# Fitting a nanobody to an Amnibacterium N-acetyltransferase

A glutamate projects from a strand of this Amnibacterium N-acetyltransferase, on a surface that mixes acidic side chains with small hydrophobic patches. Our binder is a 125-residue nanobody. All structures here are computed, as is every judgment that an edit helps, harms or preserves binding; nothing is measured.

Target: MTEISVEHDAEHDRYVALLEGEPIGELVYRDTAEGRVFTHSGIVPEHEHHGYGTQMVRAGLDDTRQAGIRPIGQCPMVRNFLAEHPDYARPLER

Starting nanobody: QVQLVESGGGSVQAGGSLRLSCVASGDTSSIYAMGWFRQAPGKEREGVAALSRLSGYAYYADSVKGRFTVSLDNAKNTVYLQMNSLKPEDTALYYCAAATRLPKGYDDPKDYDYWGQGTQVTVSA

Predicted starting complex, target first:
């Protein structure tokens, strides 16, 4: 499975999905006292339907959990992922 | 192959409101973000607000948060900037810009490929 890479662009509160160095998606958040709220997400249309959105969300949630932050799904992509993987709603112990 | 035409600039007193519009034409299917930049005399061009067409994310400069709202009408390929509670320091030439790649920085002019001619906003005390 040819995979994307996911970079944490902490300066702009987002995770960026890259395919062969080209940005193809973003997962945007806002940090609050209650957790990291994922507010917006998208994959460029020419790269939809290849599982890249799921890979991007998984990577962003993994990073958030490893930092000890509770992920909160506001955008549909993250809400759907968390409904199917409820273990991801909990931060990991550091 | 993208053309951007701004409108809506003008003169207002402090506390007033203006709405800028920017119509995109040409090969607009390749536009991933649209935004507003401004340049006051003697200053560098700065990002004001931008909107991602992919995610719906809206960026705002700290100096305009709570006063300006960017929005997009995809059917008309038009981005708007609603400017409320205007201050004299908002006086500048306002530019519409479009990115044909996902920007690394929504406030970074280098990530935008197409630019409008600019529309003047003047706010008097």
């Amino acid at each position: 499975m040819t995979e994307i890479s996911v970079e944490h662009d902490a300066e702009h509160d987002r995770y960026v999905a890259l395919l062969e160095g080209e940005p193809i998606g973003e997962l945007v958040y806002r940090d609050t006292a209650e957790g990291r709220v994922f507010t917006h997400s998208g994959i460029v249309p020419e790269h939809e339907h290849h599982g890249y959105g799921t890979q991007m969300v998984r990577a962003g949630l993994d990073d958030t959990r490893q930092a000890g932050i509770r992920p909160i799904g506001q955008c549909p992509m993250v809400r759907n992922f968390l409904a199917e993987h409820p273990d991801y709603a909990r931060p990991l112990e550091r | 192959q993208v053309q951007l035409v701004e409108s809506g600039g003008g003169s207002v007193q402090a506390g007033g409101s203006l709405r800028l519009s920017c119509v995109a034409s040409g090969d607009t299917s390749s536009i991933y973000a649209m935004g507003w930049f401004r340049q006051a005399p003697g200053k560098e061009r700065e990002g004001v607000a931008a909107l991602s067409r992919l995610s719906g994310y809206a960026y705002y400069a700290d100096s305009v948060k709570g006063r300006f709202t960017v929005s997009l009408d995809n059917a008309k390929n038009t981005v708007y900037l609603q400017m409320n509670s205007l201050k004299p320091e908002d006086t500048a030439l306002y530019y519409c810009a479009a990115a044909t790649r996902l920007p690394k920085g929504y406030d970074d002019p280098k990530d935008y490929d197409y630019w409008g001619q600019g529309t003047q906003v003047t706010v008097s005390a």

Numbering runs sequentially along each chain, without an antibody scheme. Residues belong to the binder unless marked as the target's. Each candidate is built on, and compared with, the best design so far: the incumbent.

## Ser55Ala and Leu102Asn

In CDR2, Ser55 hydrogen-bonds to target Glu26 and rests against target His40 and Ser41. In CDR3, Leu102 covers target Pro23, Gly25 and Glu26. After both edits, is binding up, down or flat?

Prediction: Far down.

The candidate cannot be placed reliably. Losing a hydroxyl, a hydrophobic contact or both may be responsible.

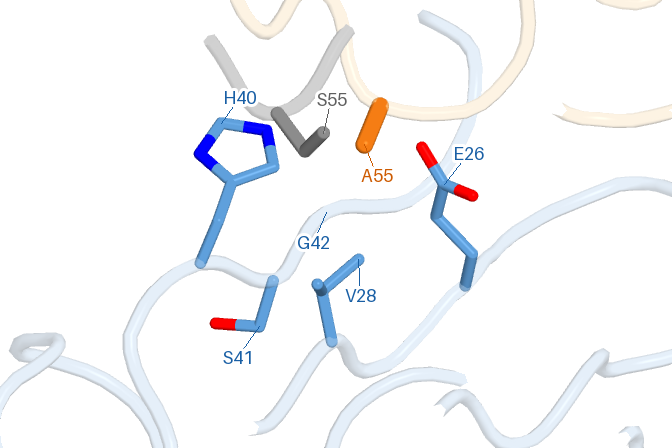
Ser55Ala, with the old side chain gray, the new one orange, and target residues including Glu26, His40 and Ser41 blue. Throughout, dashed lines are the polar contacts of just the one model drawn; the text counts only contacts that most of the models share.

## Leu54Arg and Pro103Ala

Leu54 in CDR2 touches target Val44, while Pro103 in CDR3 makes a backbone hydrogen bond to target Arg14. What would you anticipate from these replacements?

Prediction: A large decline.

No dependable complex emerges. Arginine may suit the hydrophobic contact poorly, and alanine may loosen CDR3.

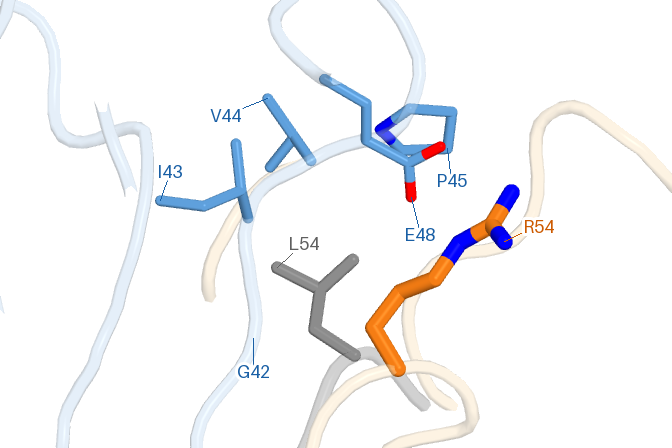
Leu54Arg near target Gly42, Ile43 and Val44.

## Tyr32Ala and Gly56Ser

Tyr32 in CDR1 leans on target Val44 and hydrogen-bonds to target Glu46. Gly56 in CDR2 grazes target His40. What do these edits do to binding?

Prediction: Nothing notable, so the incumbent stays.

Ala32 has no lasting contact, and Ser56 remains peripheral. Ser29 now meets target Glu46 and Leu54 reaches target Ile24 and Gly25, perhaps compensating, although Leu102 leaves that glycine.

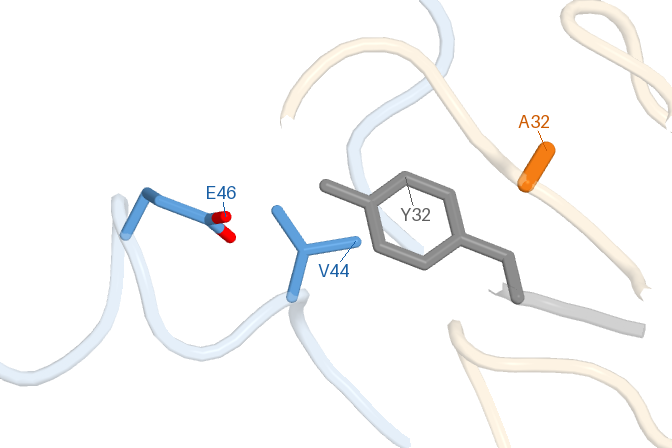
Tyr32Ala beside target Val44 and Glu46.

## Tyr57Trp

Tyr57 in CDR2 lies against target Val28 and His40. Give your verdict on tryptophan: tighter, looser or the same?

Prediction: About the same, and the edit is set aside.

Trp57 touches the same residues, suggesting that either aromatic side chain can cover this patch.

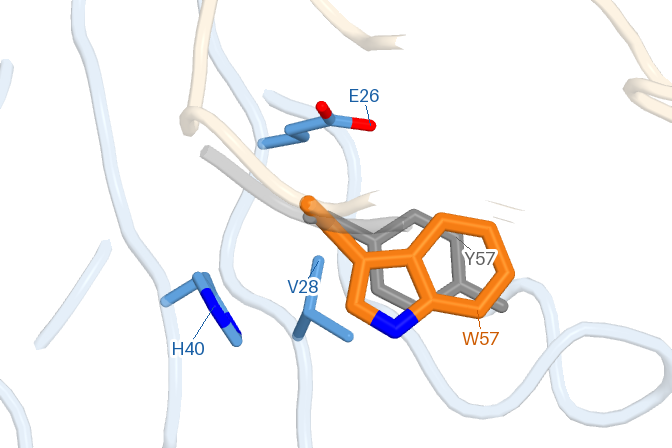
Tyr57Trp with target Glu26, Val28 and His40.

## Ser55Arg and Tyr106Arg

Ser55 and CDR3's Tyr106 both hydrogen-bond to target Glu26. Might a candidate with two arginines here bind more poorly?

Prediction: Yes, far more poorly.

Its position on the target is uncertain. Opposite charges attract, but arginine may be too long for the space serine occupies. Neither edit can be blamed alone.

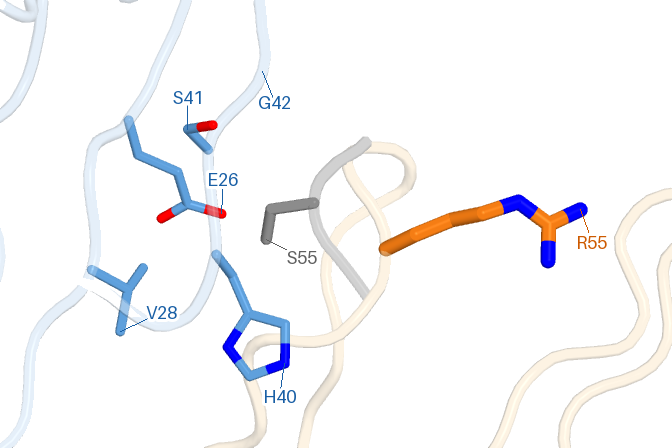
Ser55Arg near target Glu26, His40 and Ser41.

## Leu54Pro and Ser55Gly

These CDR2 neighbours contact target Val44 and Glu26, respectively. Suppose proline and glycine replace them. Does the nanobody become a poorer binder?

Prediction: Yes, a poorer one.

There is no trustworthy pose to inspect. The edits remove a hydroxyl and change backbone flexibility, possibly unsettling the loop.

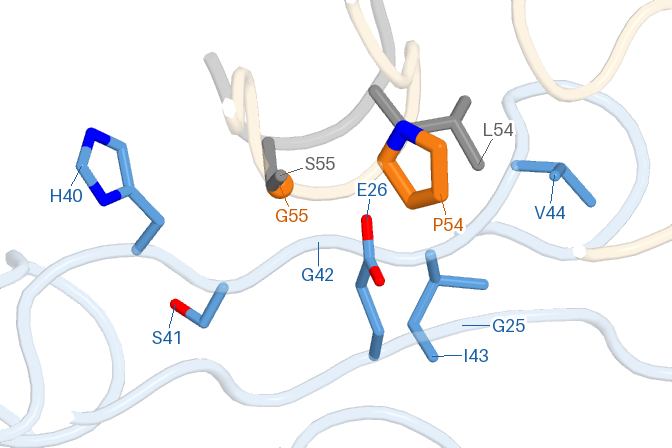
Leu54Pro and Ser55Gly with target Glu26, His40 and Val44.

## Ser52Lys

Ser52 in CDR2 also hydrogen-bonds to target Glu26. With lysine here, is binding up, down or flat?

Prediction: Down.

The new contacts remain unresolved. A short hydroxyl probably fits beside this carboxylate better than a long, charged chain.

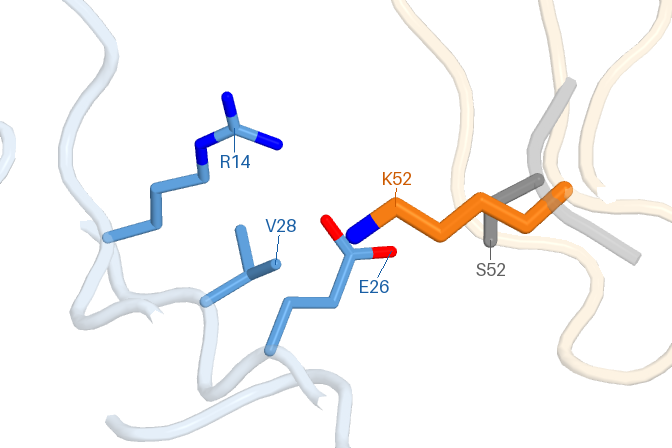
Ser52Lys laid onto the incumbent's pose, beside target Arg14, Glu26 and Val28.

## Leu54Val and Tyr106Pro

Leu54 touches target Val44, and Tyr106 hydrogen-bonds to target Glu26. What outcome would you anticipate from shrinking both?

Prediction: A large improvement. This candidate becomes the incumbent.

Val54 nestles against target Gly42, Ile43 and Val44. Pro106 and Tyr59 meet target His12, to which Asp107 hydrogen-bonds, despite approaching the like charge of target Glu11. A snugger CDR2 and a stiffer CDR3 could outweigh the lost tyrosine bond, but their shares cannot be separated.

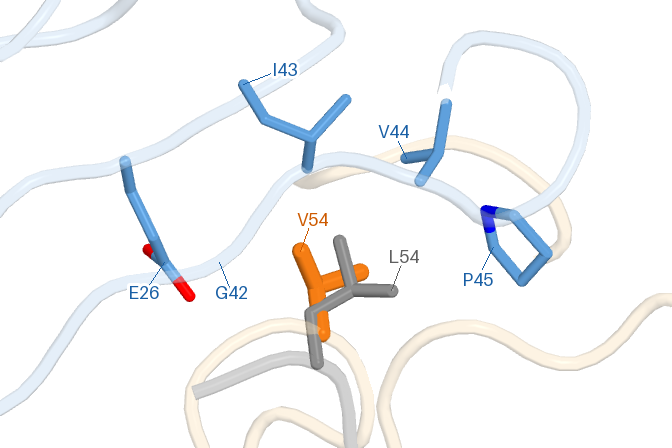
Leu54Val beside target Gly42, Ile43 and Val44.

## Arg53Leu and Lys104Arg

Arg53 in CDR2 has no stable target partner. Lys104 in CDR3 touches target Pro23 and makes a backbone hydrogen bond to target Arg14. What does this pair do to binding?

Prediction: It strengthens binding, and both edits carry forward.

Arg104 keeps those contacts, adds a salt bridge to target Glu7 and lies against target Leu18. Tyr59 gains a hydrogen bond to target Glu26, and Pro106 reaches target Arg14. Arginine's reach is the likelier explanation, though Leu53, still without a partner, could help indirectly.

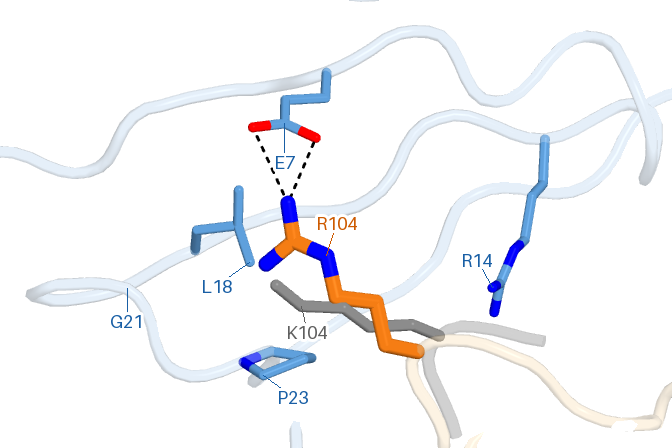
Lys104Arg among target Glu7, Arg14, Leu18 and Pro23.

## Thr100Asp and Leu102Phe

In CDR3, Thr100 makes no consistent contact, while Leu102 covers target Pro23, Gly25 and Glu26. Your verdict: tighter, looser or the same?

Prediction: Much the same, so neither edit is kept.

Asp100 stays unengaged, and Phe102 adds target Val44. That gain may be cancelled as Pro103 loses its bond to target Arg14 and Arg104 leaves target Leu18.

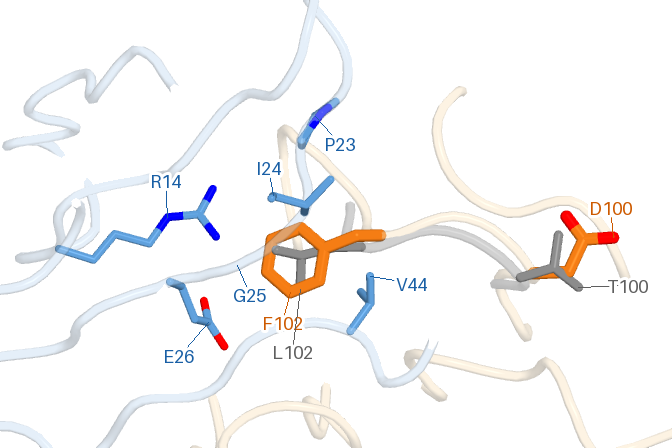
Leu102Phe and Thr100Asp with target Pro23, Gly25, Glu26 and Val44.

## Ser55Gly and Tyr57Trp

Ser55 bonds to target Glu26 and touches target His40 and Ser41, while Tyr57 covers target Val28 and His40. Might this candidate bind more poorly?

Prediction: Yes, much poorer binding is expected.

Gly55, through its backbone, and Trp57 both hydrogen-bond to target Glu26, but Tyr59 no longer does. Serine's packing disappears, and Arg104 and Pro106 lose some of theirs. Since Tyr57Trp alone is neutral in the starting design, suspicion falls on glycine or the combination.

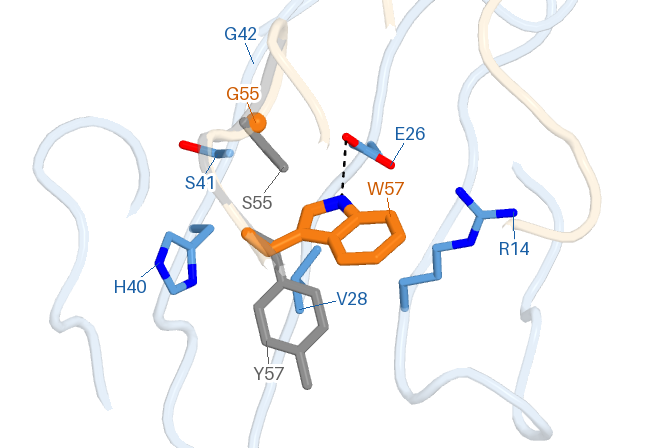
Ser55Gly and Tyr57Trp near target Glu26, Val28, His40 and Ser41.

## Arg104Thr

Arg104 engages target Glu7, Arg14, Leu18 and Pro23. Suppose threonine stands here. Is the result a poorer binder?

Prediction: Yes, a poorer one.

Only the backbone bond to target Arg14 survives. Threonine lacks the charge for the salt bridge and seems too short for the packing.

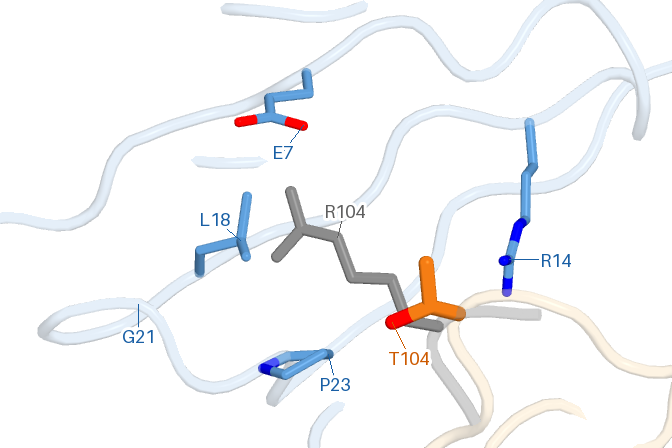
Arg104Thr with target Glu7, Arg14, Leu18 and Pro23.

## Arg104Tyr and Pro106Ala

Arg104 pairs with target Glu7, and Pro106 rests on target His12 and Arg14. Do these edits send binding up, send it down or leave it flat?

Prediction: Sharply down.

Tyr104 keeps only the backbone bond, Ala106 disengages, and Tyr59 loses target His12 and Glu26. The disruption appears to spread from CDR3 to CDR2.

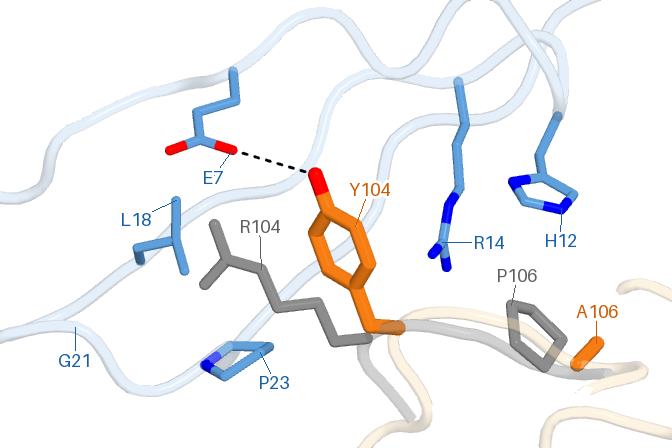
Arg104Tyr and Pro106Ala near target Glu7, His12 and Arg14.

## Leu102Ile and Arg104Tyr

Leu102 and Arg104 share target Pro23, and also reach target Glu26 and Glu7, respectively. What would you anticipate on replacing both?

Prediction: A decline.

Ile102 trades target Glu26 for target Ile24 and Val44. Tyr104 touches target Pro23 and makes backbone bonds to target His12 and Arg14. These contacts probably cannot repay the lost salt bridge and Tyr59 contacts.

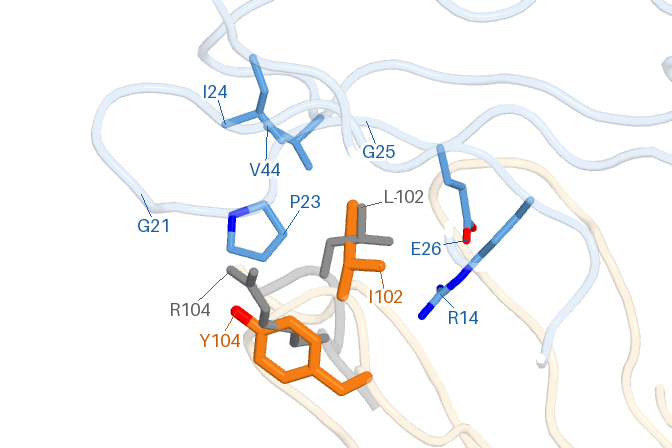
Arg104Tyr and Leu102Ile with target Arg14, Pro23, Ile24 and Val44.

## Tyr32Arg

In the incumbent, Tyr32 sits against target Val44 and Pro45. What does arginine here do to binding?

Prediction: It strengthens binding, giving a new incumbent.

Arg32 retains target Pro45 and forms a salt bridge with target Glu46. Its mix of carbon chain and positive tip plausibly suits this acidic loop.

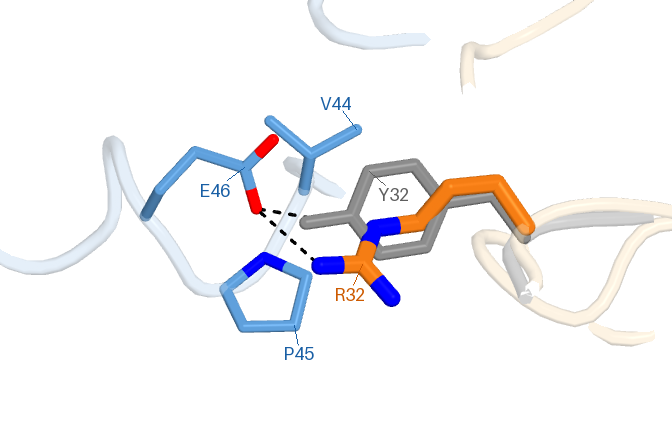
Tyr32Arg beside target Val44, Pro45 and Glu46.

## Arg32Thr and Tyr59Lys

Arg32 contacts target Pro45 and Glu46. Tyr59 in CDR2 touches target His12 and hydrogen-bonds to target Glu26. Is binding after these edits tighter, looser or the same?

Prediction: Looser.

Thr32 merely brushes target Val44, while Lys59 keeps target His12 but lacks the hydrogen bond. Either lost polar interaction could explain the decline.

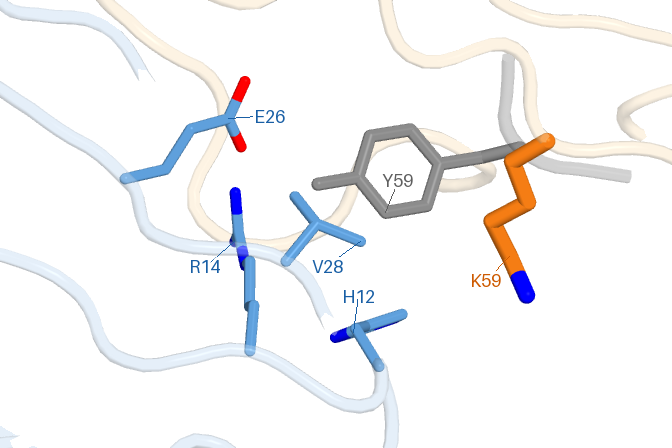
Tyr59Lys near target His12, Arg14 and Glu26.

## What this target wants

The best design carries Tyr32Arg, Arg53Leu, Leu54Val, Lys104Arg and Tyr106Pro, and is predicted to bind far better than the start.

Final nanobody: QVQLVESGGGSVQAGGSLRLSCVASGDTSSIRAMGWFRQAPGKEREGVAALSLVSGYAYYADSVKGRFTVSLDNAKNTVYLQMNSLKPEDTALYYCAAATRLPRGPDDPKDYDYWGQGTQVTVSA

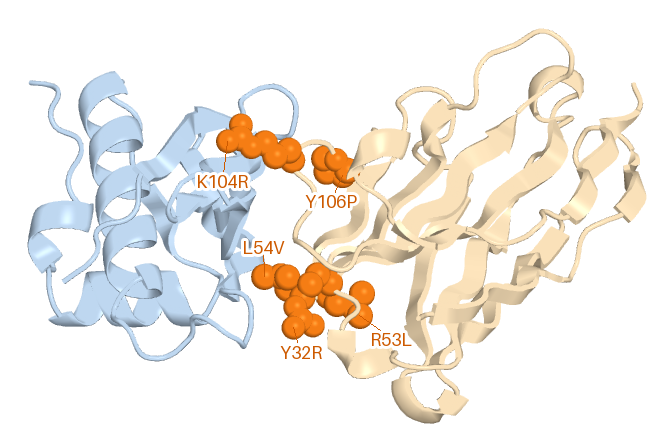
The final complex, with the target pale blue, the binder pale orange and side chains that differ from the start as orange spheres.

The predictions favor hydroxyls around target Glu26, supplied by Ser52, Ser55 and Tyr59. Nearby, they favor hydrophobic contacts: compact Val54 against target Gly42 to Val44, an aromatic at 57 over target Val28 and His40, leucine or phenylalanine at 102, and Pro106 against target His12 and Arg14. Valine and proline are supported only as a pair.

Positive charge is favored at the surrounding glutamates, with Arg32 meeting target Glu46 and Arg104 meeting target Glu7. The unedited Arg101 likewise pairs with target Glu22, while backbone bonds from positions 103 and 104 hold target Arg14.

The predictions argue against lysine or arginine in place of the hydroxyls around target Glu26, and against threonine or tyrosine at 104. They also favor keeping Ser55: every candidate lacking it fares worse, although each carries a second edit.